# A helical minibinder on a UBC core domain

The starting design is a 63-residue minibinder, two helices joined by a long loop, lying across a UBC core domain-containing protein from Planctomycetota.

Target: MPDVILESFLRETFEQTIPLVEDSELVDLVPVGPPSRYMALFHCRGLVRDDGGEVREADEFAVHIWFTEDHLRFVDPVKLLCWGGPRNPWHPNISDRVPYVCIGHVGPAITLTSILYQLFEIITWQKYSPHDPLNAAAAQWARNQPRDRFPIDPRPLRWRA

Starting binder: KKKRLKKLIKIAIKPADFTQDGVDEAYKNGFDDYDNFDYDEFWDKNGDYFDQLIKEYKLLKKE

The predicted pose of the binder on its target:
Amino acid sequence: MPDVILESFLRETFEQTIPLVEDSELVDLVPVGPPSRYMALFHCRGLVRDDGGEVREADEFAVHIWFTEDHLRFVDPVKLLCWGGPRNPWHPNISDRVPYVCIGHVGPAITLTSILYQLFEIITWQKYSPHDPLNAAAAQWARNQPRDRFPIDPRPLRWRA
Amino acid sequence: KKKRLKKLIKIAIKPADFTQDGVDEAYKNGFDDYDNFDYDEFWDKNGDYFDQLIKEYKLLKKE
């Protein structure tokens, strides 16, 4: 029997998120397995590192978001957020070994809206944490950059032209 | 944006299923500290799906 509390949470967090997504030209939220699975497409500036080691800007990113059936009992952060592309993101909080993005502490009450804001802030380098990085090389690289290099994209998530 | 969303759903399902399958496979193999994940193999496959998804999105945006 489906978990009625989980179903209610999933409906509510999606409904809460609709105004954000409708007001933004920087994100599309694609329901690939409603009500629990989404592909978030971010159309914003962020960093990648190519095979030659050059750090450069990219402007399209994808994150798979999955609220599993166990979400309200415990949150599995590796399943909740899976990096969908490009393969070579360059950020201390996006892993260079697995397709995982760390947005900080995640509990069962985290909303889809909060997930989108935190992902956007990470992708655009509006937010980064060198403490216990998932990509130590990117964290060390960031320490050597001028302060005004960041953010890569200063626009707010609710941006429209 | 609603019309574009319907088309995006159709083209995003396969990349999303592949991404989910990759994570599920890692968990079945005891993934908890990233040591057993084949990052290059995952992205050799998933990178094609991402490129296809973005290509189709850009075509939809031009319309």
């Amino acid at each position: 029997m489906p978990d009625v509390i989980l179903e209610s949470f999933l409906r509510e967090t999606f409904e809460q998120t609709i105004p954000l997504v409708e007001d933004s030209e920087l994100v599309d939220l694609v329901p690939v397995g409603p009500p629990s699975r989404y592909m978030a497409l971010f159309h914003c500036r962020g960093l990648v590192r190519d095979d030659g080691g050059e750090v450069r800007e990219a402007d399209e990113f994808a994150v798979h978001i999955w609220f599993t059936e166990d979400h309200l009992r415990f949150v599995d952060p590796v399943k909740l957020l899976c990096w969908g592309g490009p393969r070579n993101p360059w950020h201390p909080n996006i892993s260079d070994r697995v397709p995982y993005v760390c947005i900080g502490h995640v509990g069962p009450a985290i909303t889809l809206t909060s997930i989108l804001y935190q992902l956007f802030e990470i992708i655009t380098w509006q937010k980064y944490s060198p403490h216990d990085p998932l990509n130590a090389a990117a964290a060390q690289w960031a320490r050597n950059q001028p302060r005004d290099r960041f953010p890569i994209d200063p626009r707010p998530l609710r941006w429209r032209a | 944006k609603k019309k574009r969303l319907k088309k995006l759903i159709k083209i995003a399902i396969k990349p999303a299923d592949f991404t989910q399958d990759g994570v599920d496979e890692a968990y079945k193999n005891g993934f908890d500290d990233y040591d057993n994940f084949d990052y290059d193999e995952f992205w050799d496959k998933n990178g094609d799906y991402f490129d296809q998804l973005i290509k189709e999105y850009k075509l939809l945006k031009k319309e």

All structures and effects on binding here are computed, and none has been tested experimentally.

The first helix runs along the target's sheet, with binder Leu8 and Ile9 against target Val30, binder Ala16, Asp17 and Gln20 around target Arg37, and binder Thr19 over target His64 and Cys82. The loop lays aromatic rings against target Val78 and Val98. The second helix returns past target Trp83 to Arg87 and ends beside target Glu60 and His43. Each mutant is made from the template, the best design so far, which is initially this one.

## The helices and the target's charged residues

Changing binder arginine 4 to glutamate makes predicted binding far weaker. Neither side chain holds a steady contact, yet the binder shifts and its Asp17 loses the salt bridge to target Arg37. Repulsion from nearby target Asp28 is conceivable, but the contacts do not explain so large an effect.

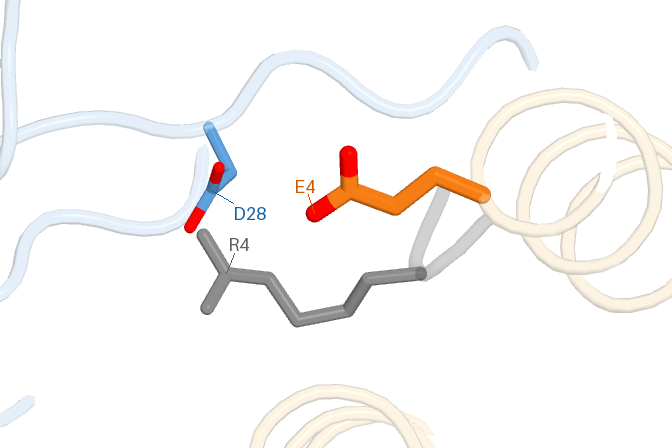
Arginine 4 to glutamate near target Asp28, with the old side chain gray, the new one orange and the target blue. Only one of the repeated predictions is pictured each time, with dashes for its possible hydrogen bonds; some don't hold up in repeat predictions, and the text doesn't count them.

With aspartate 44 to tyrosine, the mutant ranks about the same, and the template stays. The aspartate pairs with target Arg87, whereas the tyrosine finds no lasting partner. That salt bridge seems dispensable, perhaps because binder Asp40 also engages the arginine.

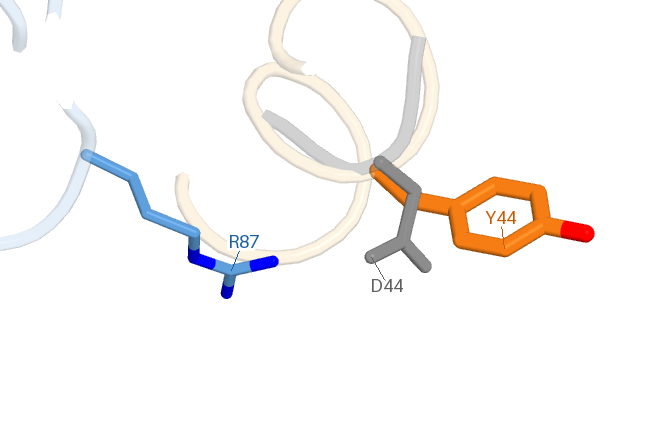
Aspartate 44 to tyrosine beside target Arg87.

Alanine 16 to glycine sends computed binding sharply down. The alanine rests against target Val32 while its backbone hydrogen-bonds to target Arg37. Glycine keeps neither interaction, and the binder moves. Removing the methyl group probably costs both packing and helix stability.

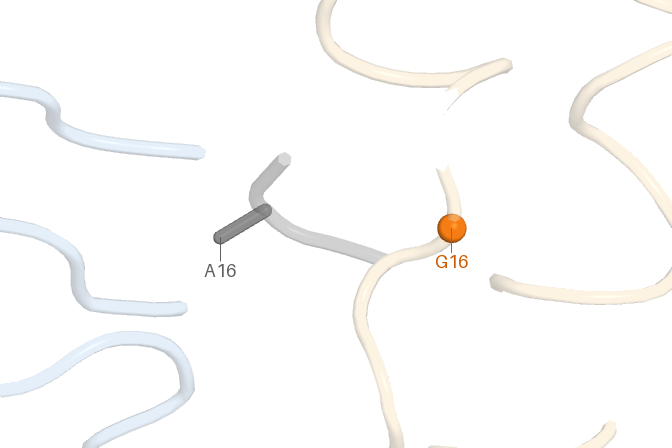
Alanine 16 to glycine, with the old binder overlaid on the new pose.

The combination of leucine 8 to arginine, aspartate 17 to glutamate and phenylalanine 37 to isoleucine ranks far worse. Binder Arg8 forms a salt bridge with target Asp28 but gives up the leucine's contact with target Val30. In the shifted pose, the glutamate misses target Arg37, and the isoleucine leaves target Val98 and Pro99. Any of these losses could contribute.

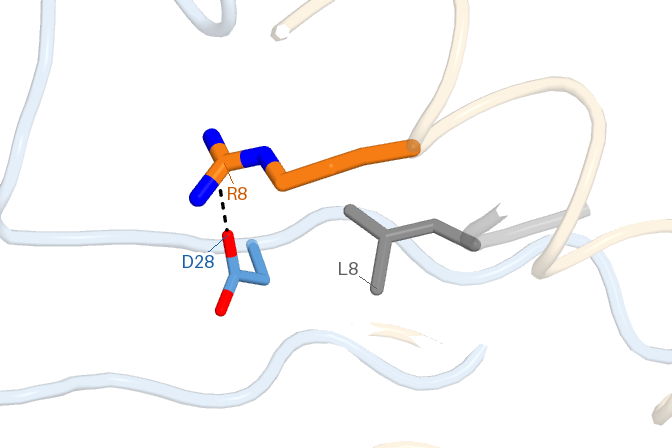
Leucine 8 to arginine with target Asp28, the two binders superposed.

Lysine 2 to glutamate, glutamine 20 to serine and tyrosine 57 to glutamine together give a much poorer predicted binder. Position 2 has no stable partner either way. Binder Gln57 keeps a hydrogen bond to target His43 and adds one to target Asp28, while leaving target Glu60. The short serine only grazes target Arg37, without the glutamine's hydrogen bond or its contacts with target His64 and Trp66, which makes it a plausible but unproven cause.

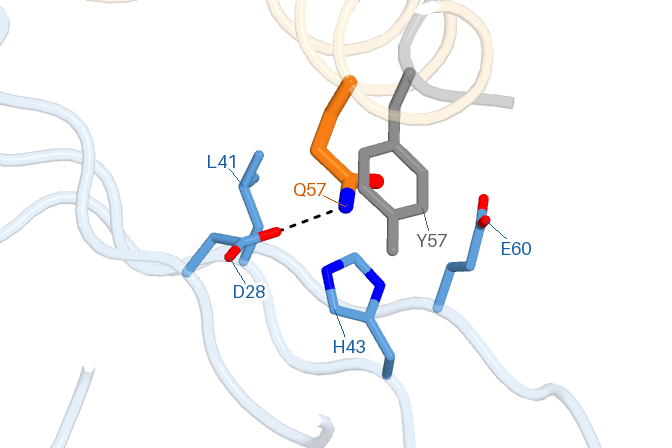
Tyrosine 57 to glutamine among target Asp28, Leu41, His43 and Glu60.

## The loop and the patch around target Val98

When alanine 16 to serine is combined with phenylalanine 37 to methionine and isoleucine 54 to valine, the modelled interface deteriorates badly. The original side chains touch separate regions of the target: Val32, the Val98 and Pro99 patch, and Glu60. The mutant cannot be placed reliably, so there are no new contacts to interpret.

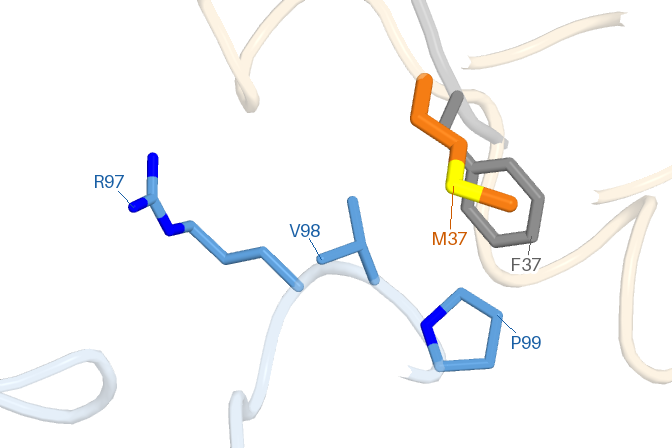
Phenylalanine 37 to methionine with target Arg97, Val98 and Pro99.

For lysine 1 to methionine, tyrosine 34 to glutamine and aspartate 40 to glutamate, predicted binding is weaker. The glutamine stays against target Arg97 and Val98 and adds a hydrogen bond to target Ser95, and the glutamate preserves the bridge to target Arg87. The clearest loss is the lysine's hydrogen bonding to the backbone of target Val21 and Ser24, which may tether the binder's N terminus.

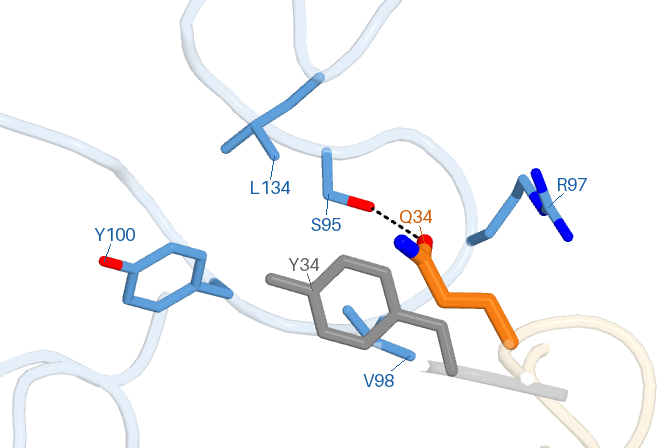
Tyrosine 34 to glutamine near target Ser95, Arg97 and Val98.

A mutant carrying aspartate 17 to proline, tyrosine 39 to aspartate and phenylalanine 42 to tryptophan ranks far worse. Its position on the target is uncertain, so I can only reason from the template. Proline removes the charge facing target Arg37 and may distort the helix. Aspartate replaces a ring lying along target Asp96 to Val98, and tryptophan may crowd target Pro99.

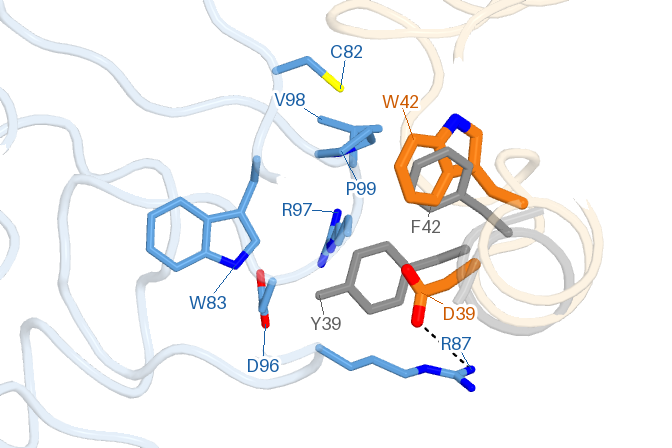
Tyrosine 39 to aspartate and phenylalanine 42 to tryptophan, with target Cys82, Trp83, Arg87 and Asp96 to Pro99.

## The face of the sheet and its margins

Threonine 19 to isoleucine makes predicted binding stronger, and this mutant becomes the template. Isoleucine keeps the contacts with target His64 and Cys82 and extends to target Met39. A larger hydrocarbon side chain, with no hydroxyl to bury, probably suits this largely nonpolar patch. Farther off, binder Lys2 gains a salt bridge to target Glu22.

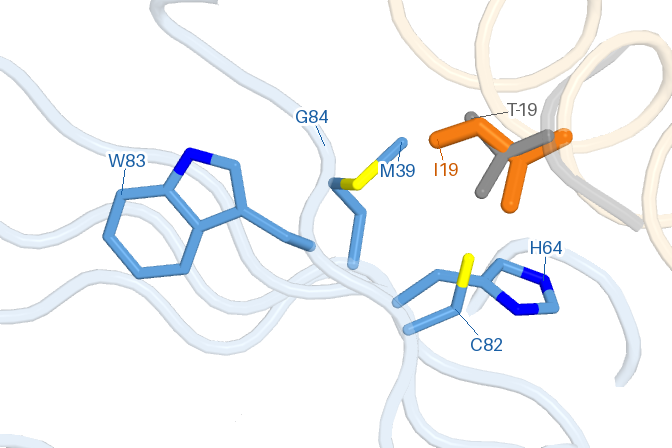
Threonine 19 to isoleucine over target Met39, His64 and Cys82.

Computed binding goes down with isoleucine 54 to methionine. Both residues touch target Glu60, but binder Phe50 loses its own contact with that glutamate, and the bridge to target Glu22 disappears. The more flexible methionine may support the neighbouring ring less well.

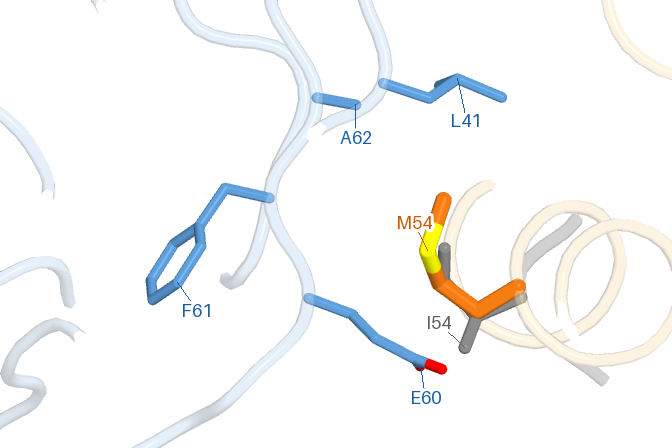
Isoleucine 54 to methionine beside target Leu41, Glu60, Phe61 and Ala62.

Phenylalanine 31 to valine leaves predicted binding essentially unchanged and is not kept. The ring reaches target Val78 and Val98, and valine reaches neither, so these contacts apparently add little. Binder Lys2 again parts from target Glu22, suggesting that this bridge also matters little.

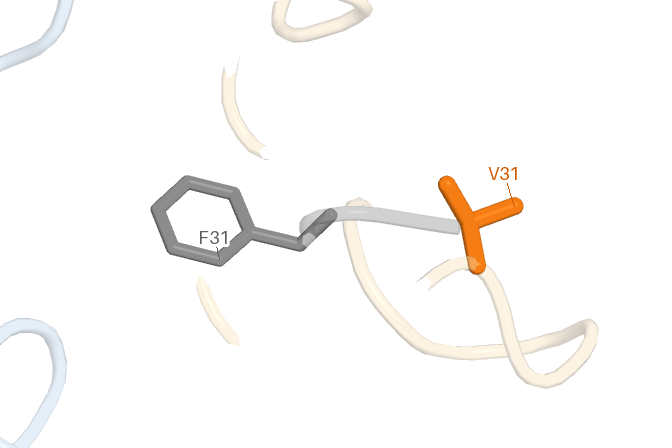
Phenylalanine 31 to valine, with the old binder overlaid on the new pose.

The mutant with phenylalanine 50 to tyrosine ranks level with the template, which is retained. The ring still lies on target Ala62, Gly85 and Pro86. It exchanges packing against target Glu60 and Phe61 for a hydrogen bond to that glutamate's backbone, apparently an even trade.

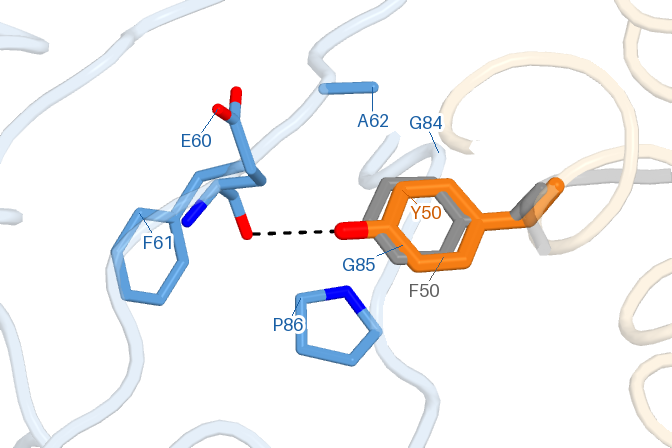
Phenylalanine 50 to tyrosine among target Glu60 to Ala62 and Gly84 to Pro86.

Leucine 8 to phenylalanine yields a poorer predicted binder. Leucine spans target Asp28 and Val30, while the ring keeps only the valine. Since the earlier arginine kept only the aspartate, leucine's shape may be what lets it cover both.

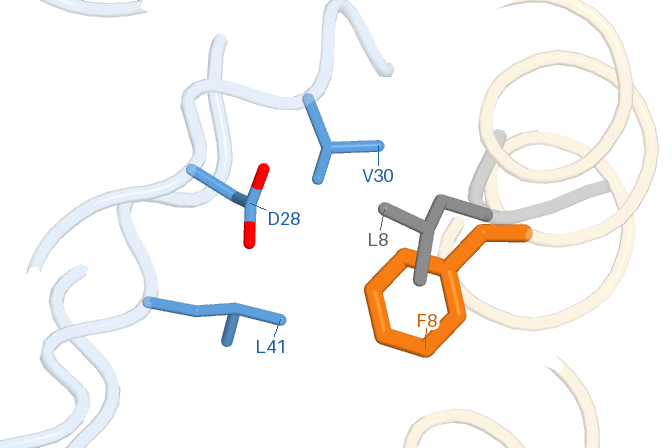
Leucine 8 to phenylalanine near target Asp28, Val30 and Leu41.

Taken together, lysine 2 to glutamine, leucine 5 to valine and isoleucine 19 to leucine hardly alter computed binding, and none is carried forward. The glutamine merely brushes target Glu22, and position 5 remains marginal. Binder Leu19 covers the same target residues as isoleucine, plus Gly84, consistent with a site that accepts either aliphatic shape.

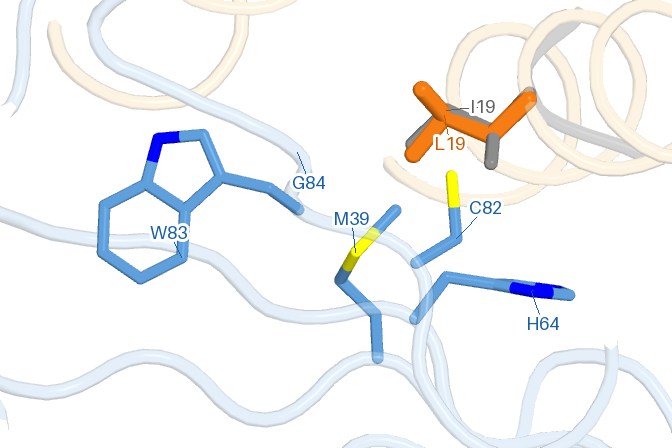
Isoleucine 19 to leucine over target Met39, His64, Cys82 and Gly84.

With lysine 2 to histidine, alanine 16 to valine and valine 23 to phenylalanine, the modelled interface deteriorates greatly. The binder slides: its position 16 moves from target Val32 and Arg37 to His64 and Cys82, and its position 23 from target Cys82 to Val78 and Val98. Its N terminus also lets go of target Val21, Glu22 and Ser24. The added bulk may not fit in the original register.

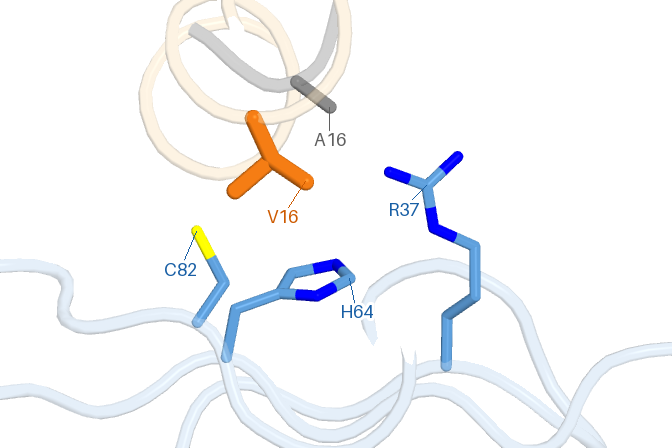
Alanine 16 to valine with target Arg37, His64 and Cys82, the two binders superposed.

## From target Arg37 across to Pro99 and Lys79

Isoleucine 13 to threonine, alanine 26 to methionine and tyrosine 39 to phenylalanine produce a better predicted binder, and all three enter the template. Methionine reaches target Pro99, where alanine had no steady contact. Binder Phe39 settles on target Val98 and Pro99, giving up the tyrosine's hydrogen bond to the backbone of target Arg87. The threonine only skims target Val32. Better nonpolar cover of the proline is a reasonable explanation, though no mutation is tested alone.

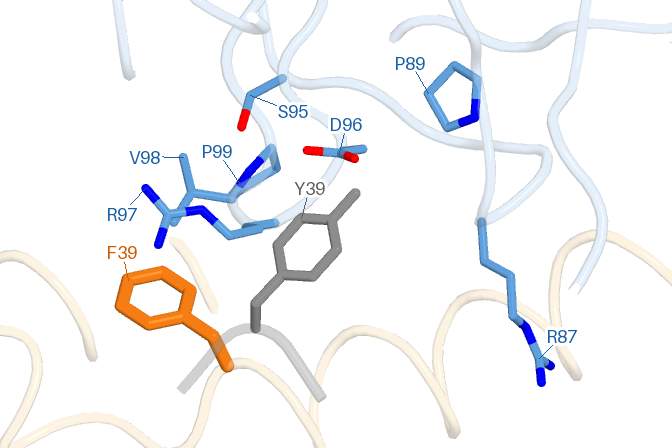
Tyrosine 39 to phenylalanine near target Arg87, Arg97, Val98 and Pro99.

Isoleucine 19 to arginine, glutamine 20 to isoleucine and tyrosine 57 to phenylalanine make predicted binding much weaker. No dependable pose emerges. Judging from the template, arginine would push a charge against target Met39 and Cys82, while the other mutations remove the groups that hydrogen-bond to target Arg37 and His43.

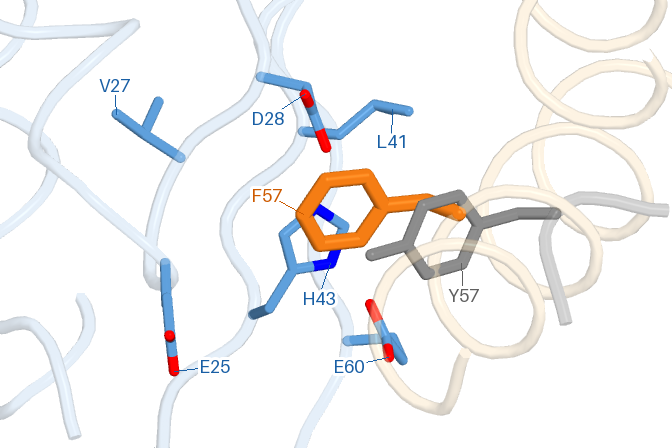
Tyrosine 57 to phenylalanine, overlaid on the earlier pose beside target Asp28, Leu41, His43 and Glu60.

After lysine 2 to glutamine, alanine 16 to proline and methionine 26 to serine, computed binding goes down steeply. These positions lose their hold on target Glu22, Val32, Arg37 and Pro99, and the displaced binder pulls its Leu8 and Ile9 off target Val30. A proline within the helix is a likely contributor, especially as every other mutant lacking binder Ala16 also fares badly.

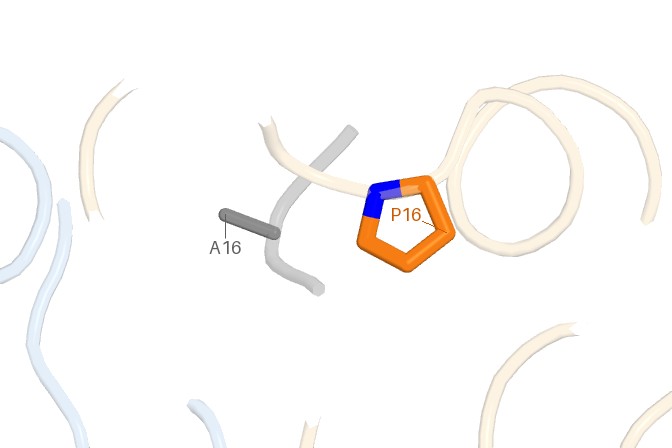
Alanine 16 to proline, with the old binder overlaid on the new pose.

With aspartate 32 to tryptophan, tyrosine 34 to phenylalanine and asparagine 46 to leucine, the modelled interface improves, and the set is kept. Neither loop position has a steady contact in the template. Now the tryptophan hydrogen-bonds to target Asp76 and lies against target Val78 and Lys79, and the phenylalanine meets target Val98. The leucine trades a hydrogen bond to the backbone of target Gly84 for packing against that glycine and target Trp83. Each plausibly buries more nonpolar surface, but their shares cannot be separated.

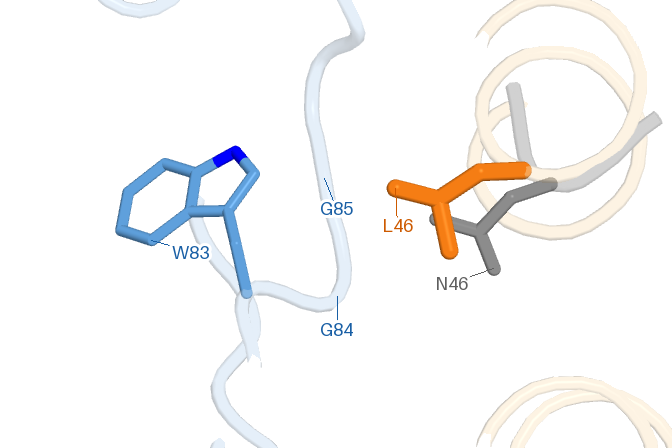
Asparagine 46 to leucine beside target Trp83, Gly84 and Gly85.

## The whole interface

This last mutant is the best design of the run and ranks far better than the start. It carries Thr13, Ile19, Met26, Trp32, Phe34, Phe39 and Leu46.

Final binder: KKKRLKKLIKIATKPADFIQDGVDEMYKNGFWDFDNFDFDEFWDKLGDYFDQLIKEYKLLKKE

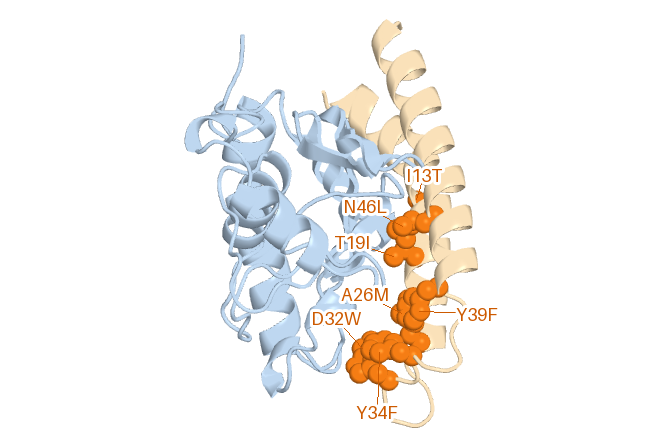
The final complex, with the target pale blue, the binder pale orange and side chains that differ from the start as orange spheres.

The predictions favor a first helix seated closely on the sheet. That means leucine at binder position 8 over target Asp28 and Val30, alanine at 16 beside target Val32, and isoleucine or probably leucine at 19 against target Met39, His64 and Cys82. On the second helix they favor isoleucine at 54 and accept phenylalanine or tyrosine at 50.

Evidence from combined mutations points to hydrophobic side chains at binder positions 26, 34 and 39 around target Val98 and Pro99, tryptophan at 32 by target Asp76, and leucine at 46 by target Trp83. It also supports keeping the polar links from binder Lys1 to the target backbone, from binder Asp17 and Gln20 to target Arg37, and from binder Tyr57 to target His43. Binder Trp43 is well embedded, but its importance is untested.

The models disfavor replacing binder Ala16, putting proline in the first helix, phenylalanine at 8, methionine at 54 or glutamate at 4, and, less certainly, placing a charge at 8, 19 or 39. Overall, predicted binding benefits from nonpolar contact that extends the interface without moving the binder.